Redesigning a minibinder against a DUF835 domain

The surface this binder covers mixes a nonpolar helical patch, exposed aromatic rings and loops rich in charged side chains. It belongs to a DUF835 domain-containing protein from Methanomassiliicoccales, and the 67-residue minibinder meets it mainly through its first and third helices. All structures and binding outcomes here are predictions from a modeled interface, not measurements.

Target sequence: MNSNVKNDTRITLLIEGYPRTGYQTYARLIGGSSGGLCIGRLHPEYVAQKYGLQRAKRYWLSSQKEAGTISPKALGTLVKLLRSELKGRSGGKVMLDGLEYLLLFHDIGKVMGSLEEIDGLLKQADVTMLVLIDPHTLEPKDMERLWEAYPQLTSEELLDHEGAAQGLSMSTMIGQECANP

Starting binder sequence: MSEEERRIEKKRKLLYRILARYLKEFDLDEEDVDEIFEEVFEERDENIEDFALALFEKLAKIELKNA

The two are predicted to dock like this:
Amino acid sequence: MNSNVKNDTRITLLIEGYPRTGYQTYARLIGGSSGGLCIGRLHPEYVAQKYGLQRAKRYWLSSQKEAGTISPKALGTLVKLLRSELKGRSGGKVMLDGLEYLLLFHDIGKVMGSLEEIDGLLKQADVTMLVLIDPHTLEPKDMERLWEAYPQLTSEELLDHEGAAQGLSMSTMIGQECANP
Amino acid sequence: MSEEERRIEKKRKLLYRILARYLKEFDLDEEDVDEIFEEVFEERDENIEDFALALFEKLAKIELKNA
Repeated sequence: MNSNVKNDTRITLLIEGYPRTGYQTYARLIGGSSGGLCIGRLHPEYVAQKYGLQRAKRYWLSSQKEAGTISPKALGTLVKLLRSELKGRSGGKVMLDGLEYLLLFHDIGKVMGSLEEIDGLLKQADVTMLVLIDPHTLEPKDMERLWEAYPQLTSEELLDHEGAAQGLSMSTMIGQECANP
Repeated sequence: MSEEERRIEKKRKLLYRILARYLKEFDLDEEDVDEIFEEVFEERDENIEDFALALFEKLAKIELKNA
């Protein structure tokens, strides 16, 4: 049995627990490039400092009325933001943290409807969106609906996939490292 | 129990699970949690959505302190 996921989606559920691994993994994947984009419930300055994401554009899911914020009540605004941010892009990865926070304000059907719209935008831009999720936080039925719709990976699995795609061109480095355990 | 009451209870449980992860992330003790809850509850006790907005606004100050 290879995979039960048959969808053509640019959304990947990045499964994490405690301690959190998703932000660190995302920062690693974008490697300091200027094309990073994070949307999340944690304050953008905390994200920048803790995870070294100063160069990524960071939007905050918050009721605050300041630049770079999106109300968690406003799913339509979130979609409009991504439409604007993805316009003219080609490739790259973006990240959404706080799907469970959005579920405080919307039912799963509305959230998944917004994700479908976002997926359409991602496909046009050839951008991947990583959606951070702790399965233990969500109601089991909601989690089941999400993983039925979207592929899921742990941080380790995601890094392995990216490492395999780039190959081990670092094999000369690996040889030297093995000589010095 | 009505369907609306079940919806509210599910959101309350979700909020507590989110908060539990947040407290572990910032290593807060039980006294800090009680203080934050009492402060927000006095200001925003009308519905779960407004309570959540107010709660995470105050918790953002902890995030900024750790930035």

Each trial alters the current lead, initially the starting binder, and is compared with it.

What happens on changing phenylalanine 26 to glutamine and leucine 53 to methionine? Phe26, in a binder loop, rests on the target's Tyr46. Leu53, in the binder's third helix, touches target Ser63, Pro72, Lys73 and Phe105.

Result: The predicted effect is negative. Gln26 keeps its partner and adds a hydrogen bond to it, while Met53 loses target Ser63. Poorer nonpolar packing at either site could be responsible.

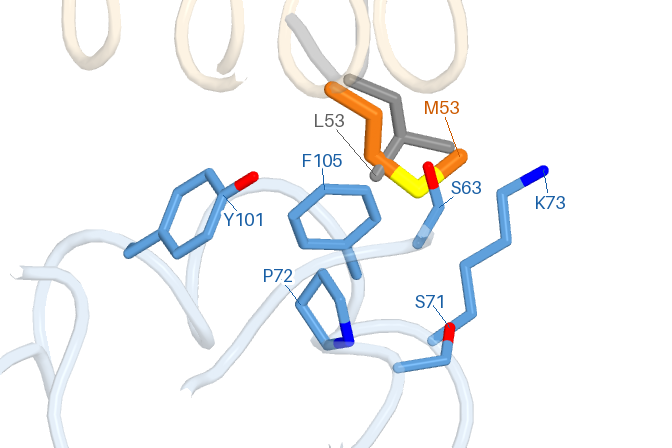
Leucine 53 to methionine near target Ser63, Pro72, Lys73 and Phe105, with the old side chain gray, the new one orange and target residues blue. The close-ups each come from a single predicted structure, whose polar contacts are dashed; the text counts only contacts that most of the models share.

What about leucine 14 to histidine with glutamate 63 to valine? In the binder's first helix, Leu14 lies against target Leu103, Leu104 and Thr137. In its third, Glu63 touches target Leu42, His43 and Tyr46 and hydrogen-bonds to the His43 backbone.

Result: Predicted binding is about the same, and the current lead stays. His14 hydrogen-bonds to the target backbone at Glu100 and Thr137, while Val63 keeps only target Tyr46. Gains and losses may cancel.

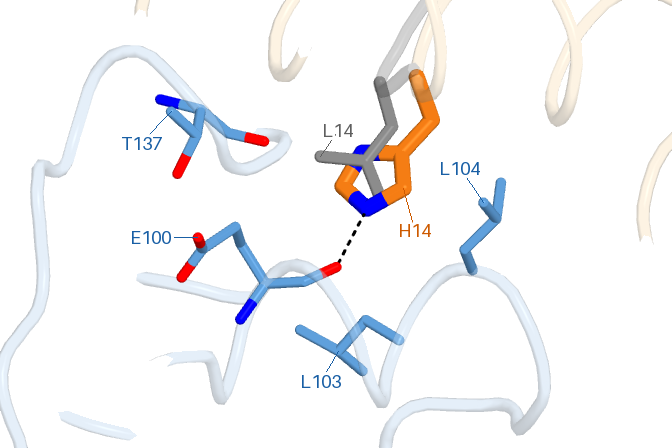
Leucine 14 to histidine among target Glu100, Leu103, Leu104 and Thr137.

How does leucine 14 to isoleucine fare with lysine 24 to arginine? Binder Leu14 sits on target Leu103, Leu104 and Thr137, and Lys24, further along the same helix, meets target Tyr18.

Result: The predicted effect is neutral, so neither is kept. Ile14 touches target Glu100 and Leu104, and Arg24 preserves lysine's contacts, as might be expected of similar side chains.

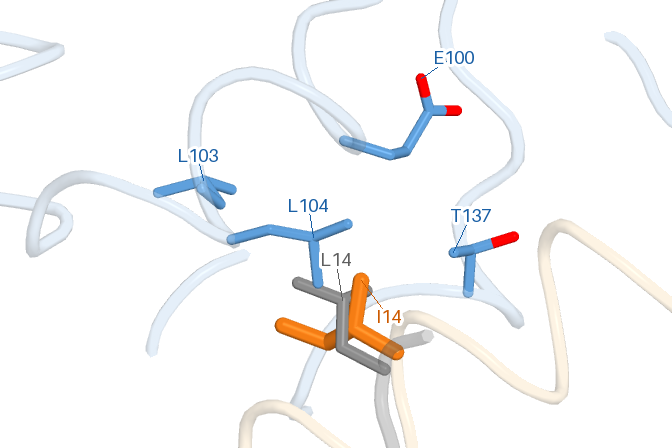
Leucine 14 to isoleucine beside target Glu100, Leu103, Leu104 and Thr137.

What follows from tyrosine 22 to phenylalanine with glutamate 63 to valine? Tyr22, in the binder's first helix, only grazes target Arg41 and Leu42. Binder Glu63 contacts target Leu42, His43 and Tyr46.

Result: This design is predicted to bind better and becomes the current lead. Phe22 remains marginal and Val63 touches only target Tyr46, but binder Glu57 gains contact with target Trp60 and a hydrogen bond to Ser62. The third helix may settle more favorably. Valine brought no gain alongside histidine 14, so it cannot take sole credit.

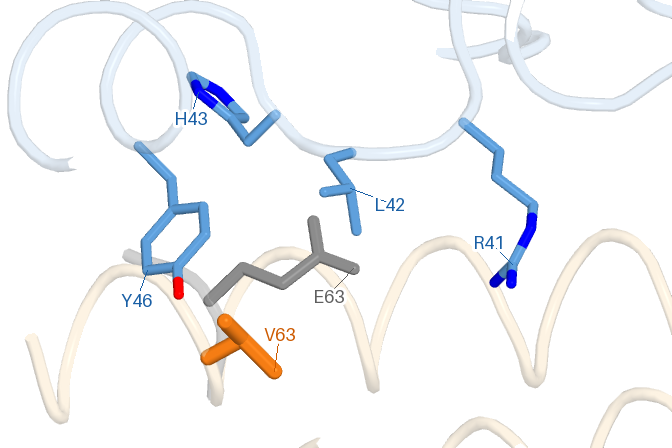
Glutamate 63 to valine near target Arg41, Leu42, His43 and Tyr46.

What comes of glutamate 49 to aspartate and isoleucine 62 to histidine? Both sit in the binder's third helix, where Glu49 touches target Phe105 and Ile62 has no lasting target contact.

Result: The predicted effect is positive, and both changes join Phe22 and Val63 in the current lead. Asp49 still meets target Phe105, His62 finds no steady partner, and binder Asp50 loses its salt bridge to target Lys73. These contacts do not explain the gain.

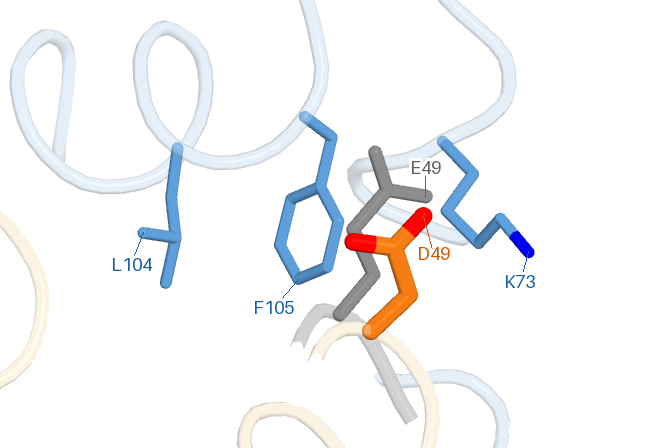
Glutamate 49 to aspartate near target Lys73, Leu104 and Phe105.

What if leucine 14 to histidine is paired with lysine 24 to methionine? The leucine contacts target Leu103, Leu104 and Thr137, and the lysine leans on target Tyr18.

Result: Predicted binding hardly moves, and the current lead stands. His14 again bonds to the target backbone at Glu100 and Thr137, perhaps offsetting its reduced packing. Met24 stays on target Tyr18.

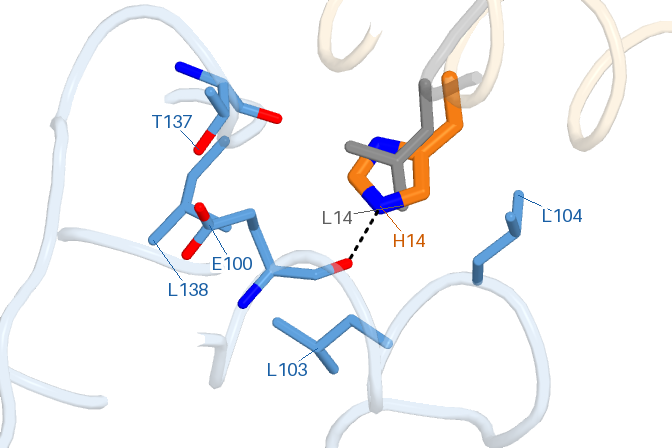
Leucine 14 to histidine with target Glu100, Leu103, Leu104, Thr137 and Leu138.

How does the binder respond to arginine 7 to glutamate with lysine 24 to methionine? Its Arg7, early in the first helix, has no regular target partner, while its Lys24 touches target Tyr18.

Result: The trial is predicted to be neutral and is not carried forward. Glu7 also stays off the target, and Met24 holds target Tyr18 through packing and a backbone hydrogen bond. Neither positive charge appears essential.

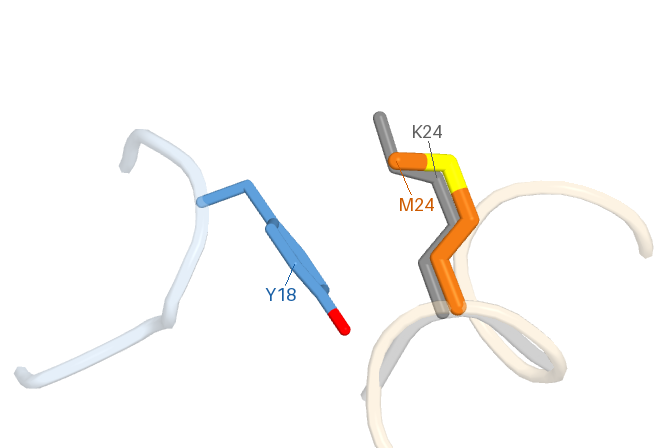
Lysine 24 to methionine beside target Tyr18.

What about phenylalanine 22 to valine and lysine 24 to serine? The phenylalanine brushes target Arg41 and Leu42, and the lysine lies against target Tyr18.

Result: There is little predicted difference, so the current lead remains. Both smaller residues scarcely reach the target, suggesting that these positions contribute little, though a new salt bridge from binder Asp49 to target Lys73 could mask a loss.

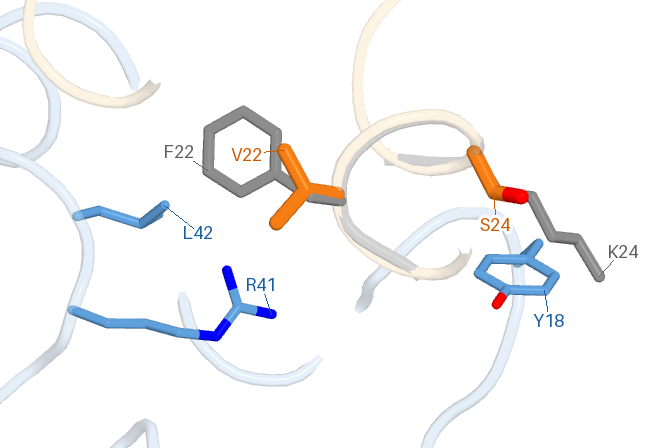
Lysine 24 to serine and phenylalanine 22 to valine, with target Tyr18, Arg41 and Leu42.

What is the effect of lysine 11 to methionine with leucine 14 to isoleucine? Both first-helix residues touch target Leu104, and the leucine also reaches target Leu103 and Thr137.

Result: The variant is predicted to bind worse. Met11 adds target Phe105, Ile14 keeps only target Leu104, and nearby salt bridges rearrange. Isoleucine was tolerated earlier, so the cost may come from losing a polar residue at 11, or from the combination.

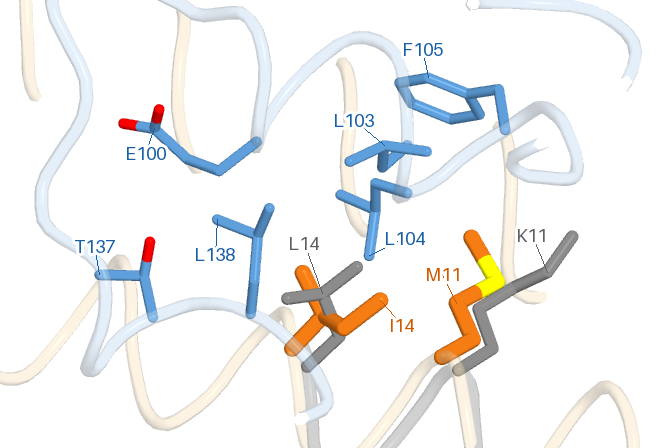
Leucine 14 to isoleucine and lysine 11 to methionine near target Leu103, Leu104, Phe105 and Thr137.

What happens with lysine 11 to glutamine and leucine 64 to phenylalanine? Binder Lys11 rests on target Leu104. Leu64, late in the binder's third helix, meets target His43, Glu45 and Tyr46.

Result: Binding is predicted to stay about level, and neither change is adopted. Both new residues keep those partners, and Gln11 hydrogen-bonds to the backbone of target Leu104. Retaining polarity at 11 and nonpolar bulk at 64 may be enough.

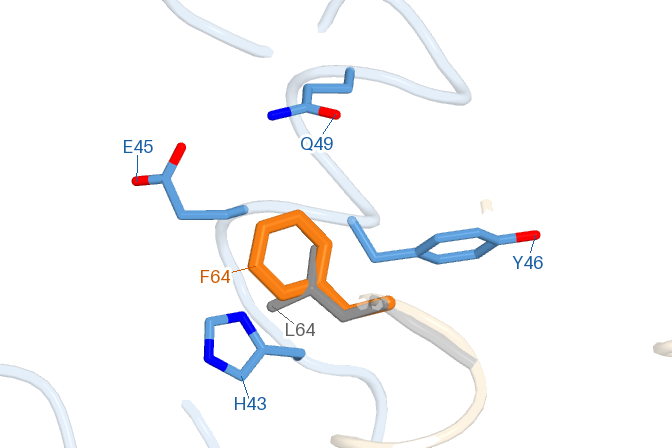
Leucine 64 to phenylalanine near target His43, Glu45, Tyr46 and Gln49.

How do phenylalanine 26 to leucine and aspartate 49 to proline fare? The phenylalanine lies on target Leu42 and Tyr46, the aspartate on target Phe105.

Result: Worse binding is predicted. Both sites keep their partners, but binder Leu53 loses target Lys73, among other shifts. Leucine may replace the aromatic ring imperfectly, or proline may constrain the third helix unfavorably.

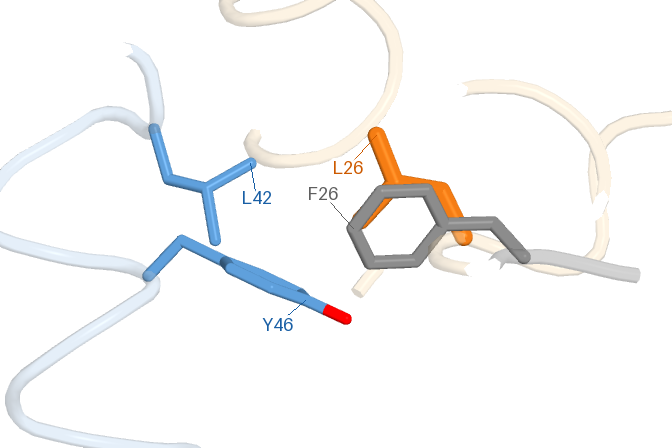
Phenylalanine 26 to leucine beside target Leu42 and Tyr46.

What if isoleucine 18 to glycine accompanies leucine 64 to phenylalanine? Ile18, in the binder's first helix, presses against target Glu100 and Leu104. Binder Leu64 touches target His43, Glu45 and Tyr46.

Result: The predicted effect is strongly negative. Gly18 makes no lasting contact, whereas Phe64 keeps its partners and was tolerated before. Glycine is the likelier cause, since it removes a packing side chain and tends to destabilize helices.

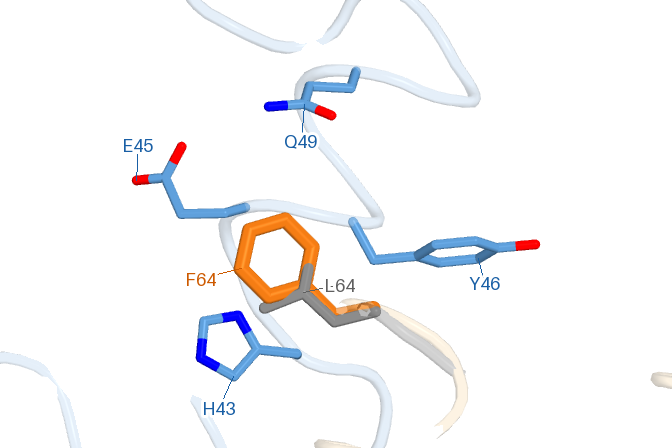
Leucine 64 to phenylalanine with target His43, Glu45, Tyr46 and Gln49.

What comes of phenylalanine 22 to methionine and alanine 52 to leucine? Binder Phe22 skims target Arg41 and Leu42, while Ala52, in the binder's third helix, sits against target Phe105.

Result: This pair is predicted to bind far worse. Met22 remains peripheral, Leu52 has no steady target contact, and binder Leu53 and Glu57 lose target Lys73 and Trp60, respectively. Since position 22 tolerated valine, a plausible reading is that leucine is too large for alanine's place and displaces the helix.

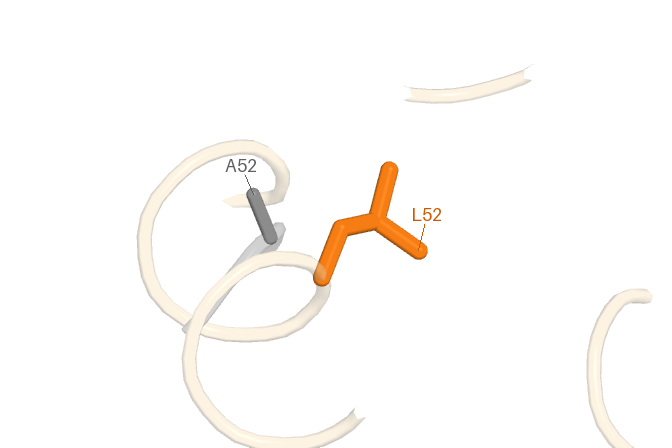
Alanine 52 to leucine, with the old binder laid onto the new pose and no target residue near enough to draw.

What about phenylalanine 26 to arginine with aspartate 49 to glutamate? The ring contacts target Leu42 and Tyr46, and the aspartate contacts target Phe105.

Result: The effect on predicted binding is negative. Arg26 hardly reaches the ring's former partners, Glu49 keeps target Phe105, and binder Arg21 loses its salt bridges to target Glu16 and Glu100. Lost aromatic packing is a likely cause, although reversing the earlier change at 49 may contribute.

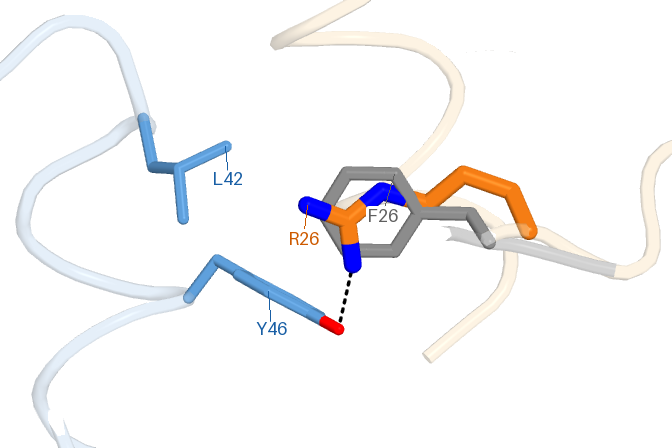
Phenylalanine 26 to arginine near target Leu42 and Tyr46.

What follows from leucine 15 to glutamate and phenylalanine 56 to tryptophan? The leucine, in the first helix, touches target Leu104, and the phenylalanine, in the third, touches target Tyr101.

Result: The design is predicted to bind worse. Glu15 all but leaves target Leu104, while Trp56 stays on target Tyr101. A charge probably suits this nonpolar patch poorly, but the larger ring could also disturb the fit.

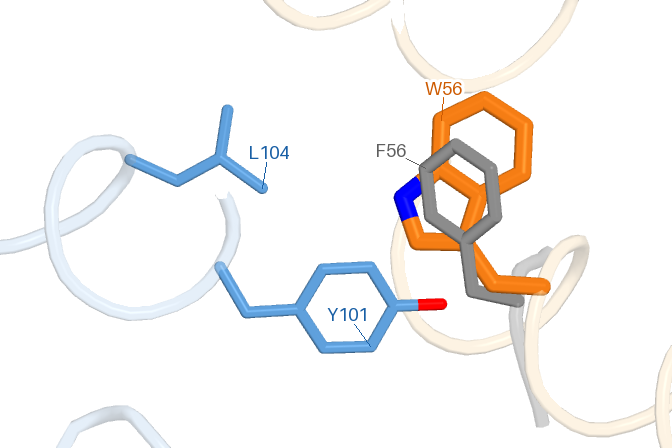
Phenylalanine 56 to tryptophan beside target Tyr101 and Leu104.

How does valine 63 to tyrosine fare with leucine 64 to histidine? Both binder residues rest on target Tyr46, and the leucine also meets target His43 and Glu45.

Result: A large negative effect is predicted. Tyr63 keeps target Tyr46 but His64 loses it, and binder Glu57 no longer lies against target Trp60 and Ser62. Extra bulk at 63, polarity at 64, or both may unseat this end of the helix.

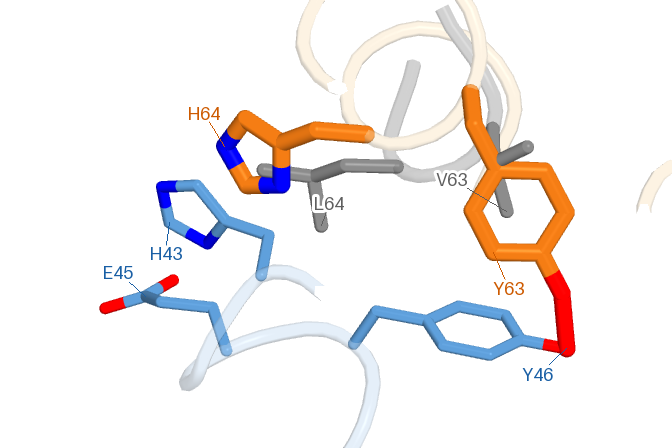
Leucine 64 to histidine and valine 63 to tyrosine near target His43, Glu45 and Tyr46.

The best design overall comes from the fifth trial and carries tyrosine 22 to phenylalanine, glutamate 49 to aspartate, isoleucine 62 to histidine and glutamate 63 to valine. It is predicted to bind better than the start, with a confidently modeled interface.

Final binder sequence: MSEEERRIEKKRKLLYRILARFLKEFDLDEEDVDEIFEEVFEERDENIDDFALALFEKLAKHVLKNA

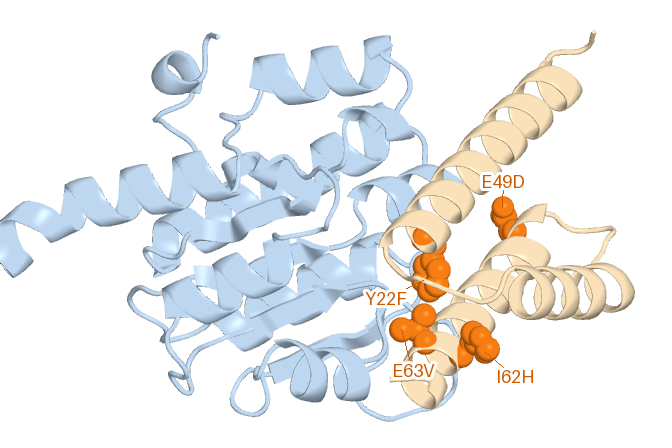
The whole final complex, with the target pale blue, the binder pale orange and side chains that differ from the start as orange spheres.

What does this target want from a binder? Because changes came in pairs, single-position preferences are inferences. The predictions favor nonpolar side chains at binder positions 15 and 18 against target Leu104, phenylalanine at 26 against target Leu42 and Tyr46, and a small alanine at 52 beside target Phe105. They also favor keeping binder Leu53 and Phe56 on target Phe105 and Tyr101, respectively, with valine at 63 and leucine or phenylalanine at 64 over target Tyr46. Binder Asp49 and His62 are favored together, for unclear reasons.

Around this core, binder Arg21 forms salt bridges with target Glu16 and Glu100, and binder Glu57 hydrogen-bonds to the target loop from Ser62 to Gln64, though neither was varied. Binder positions 7, 14, 22 and 24 appear more forgiving, and 11 seems to suit a polar side chain. The predictions argue against glycine at 18, bulk at 52, negative charge at 15, losing the ring at 26, and tyrosine at 63 combined with histidine at 64.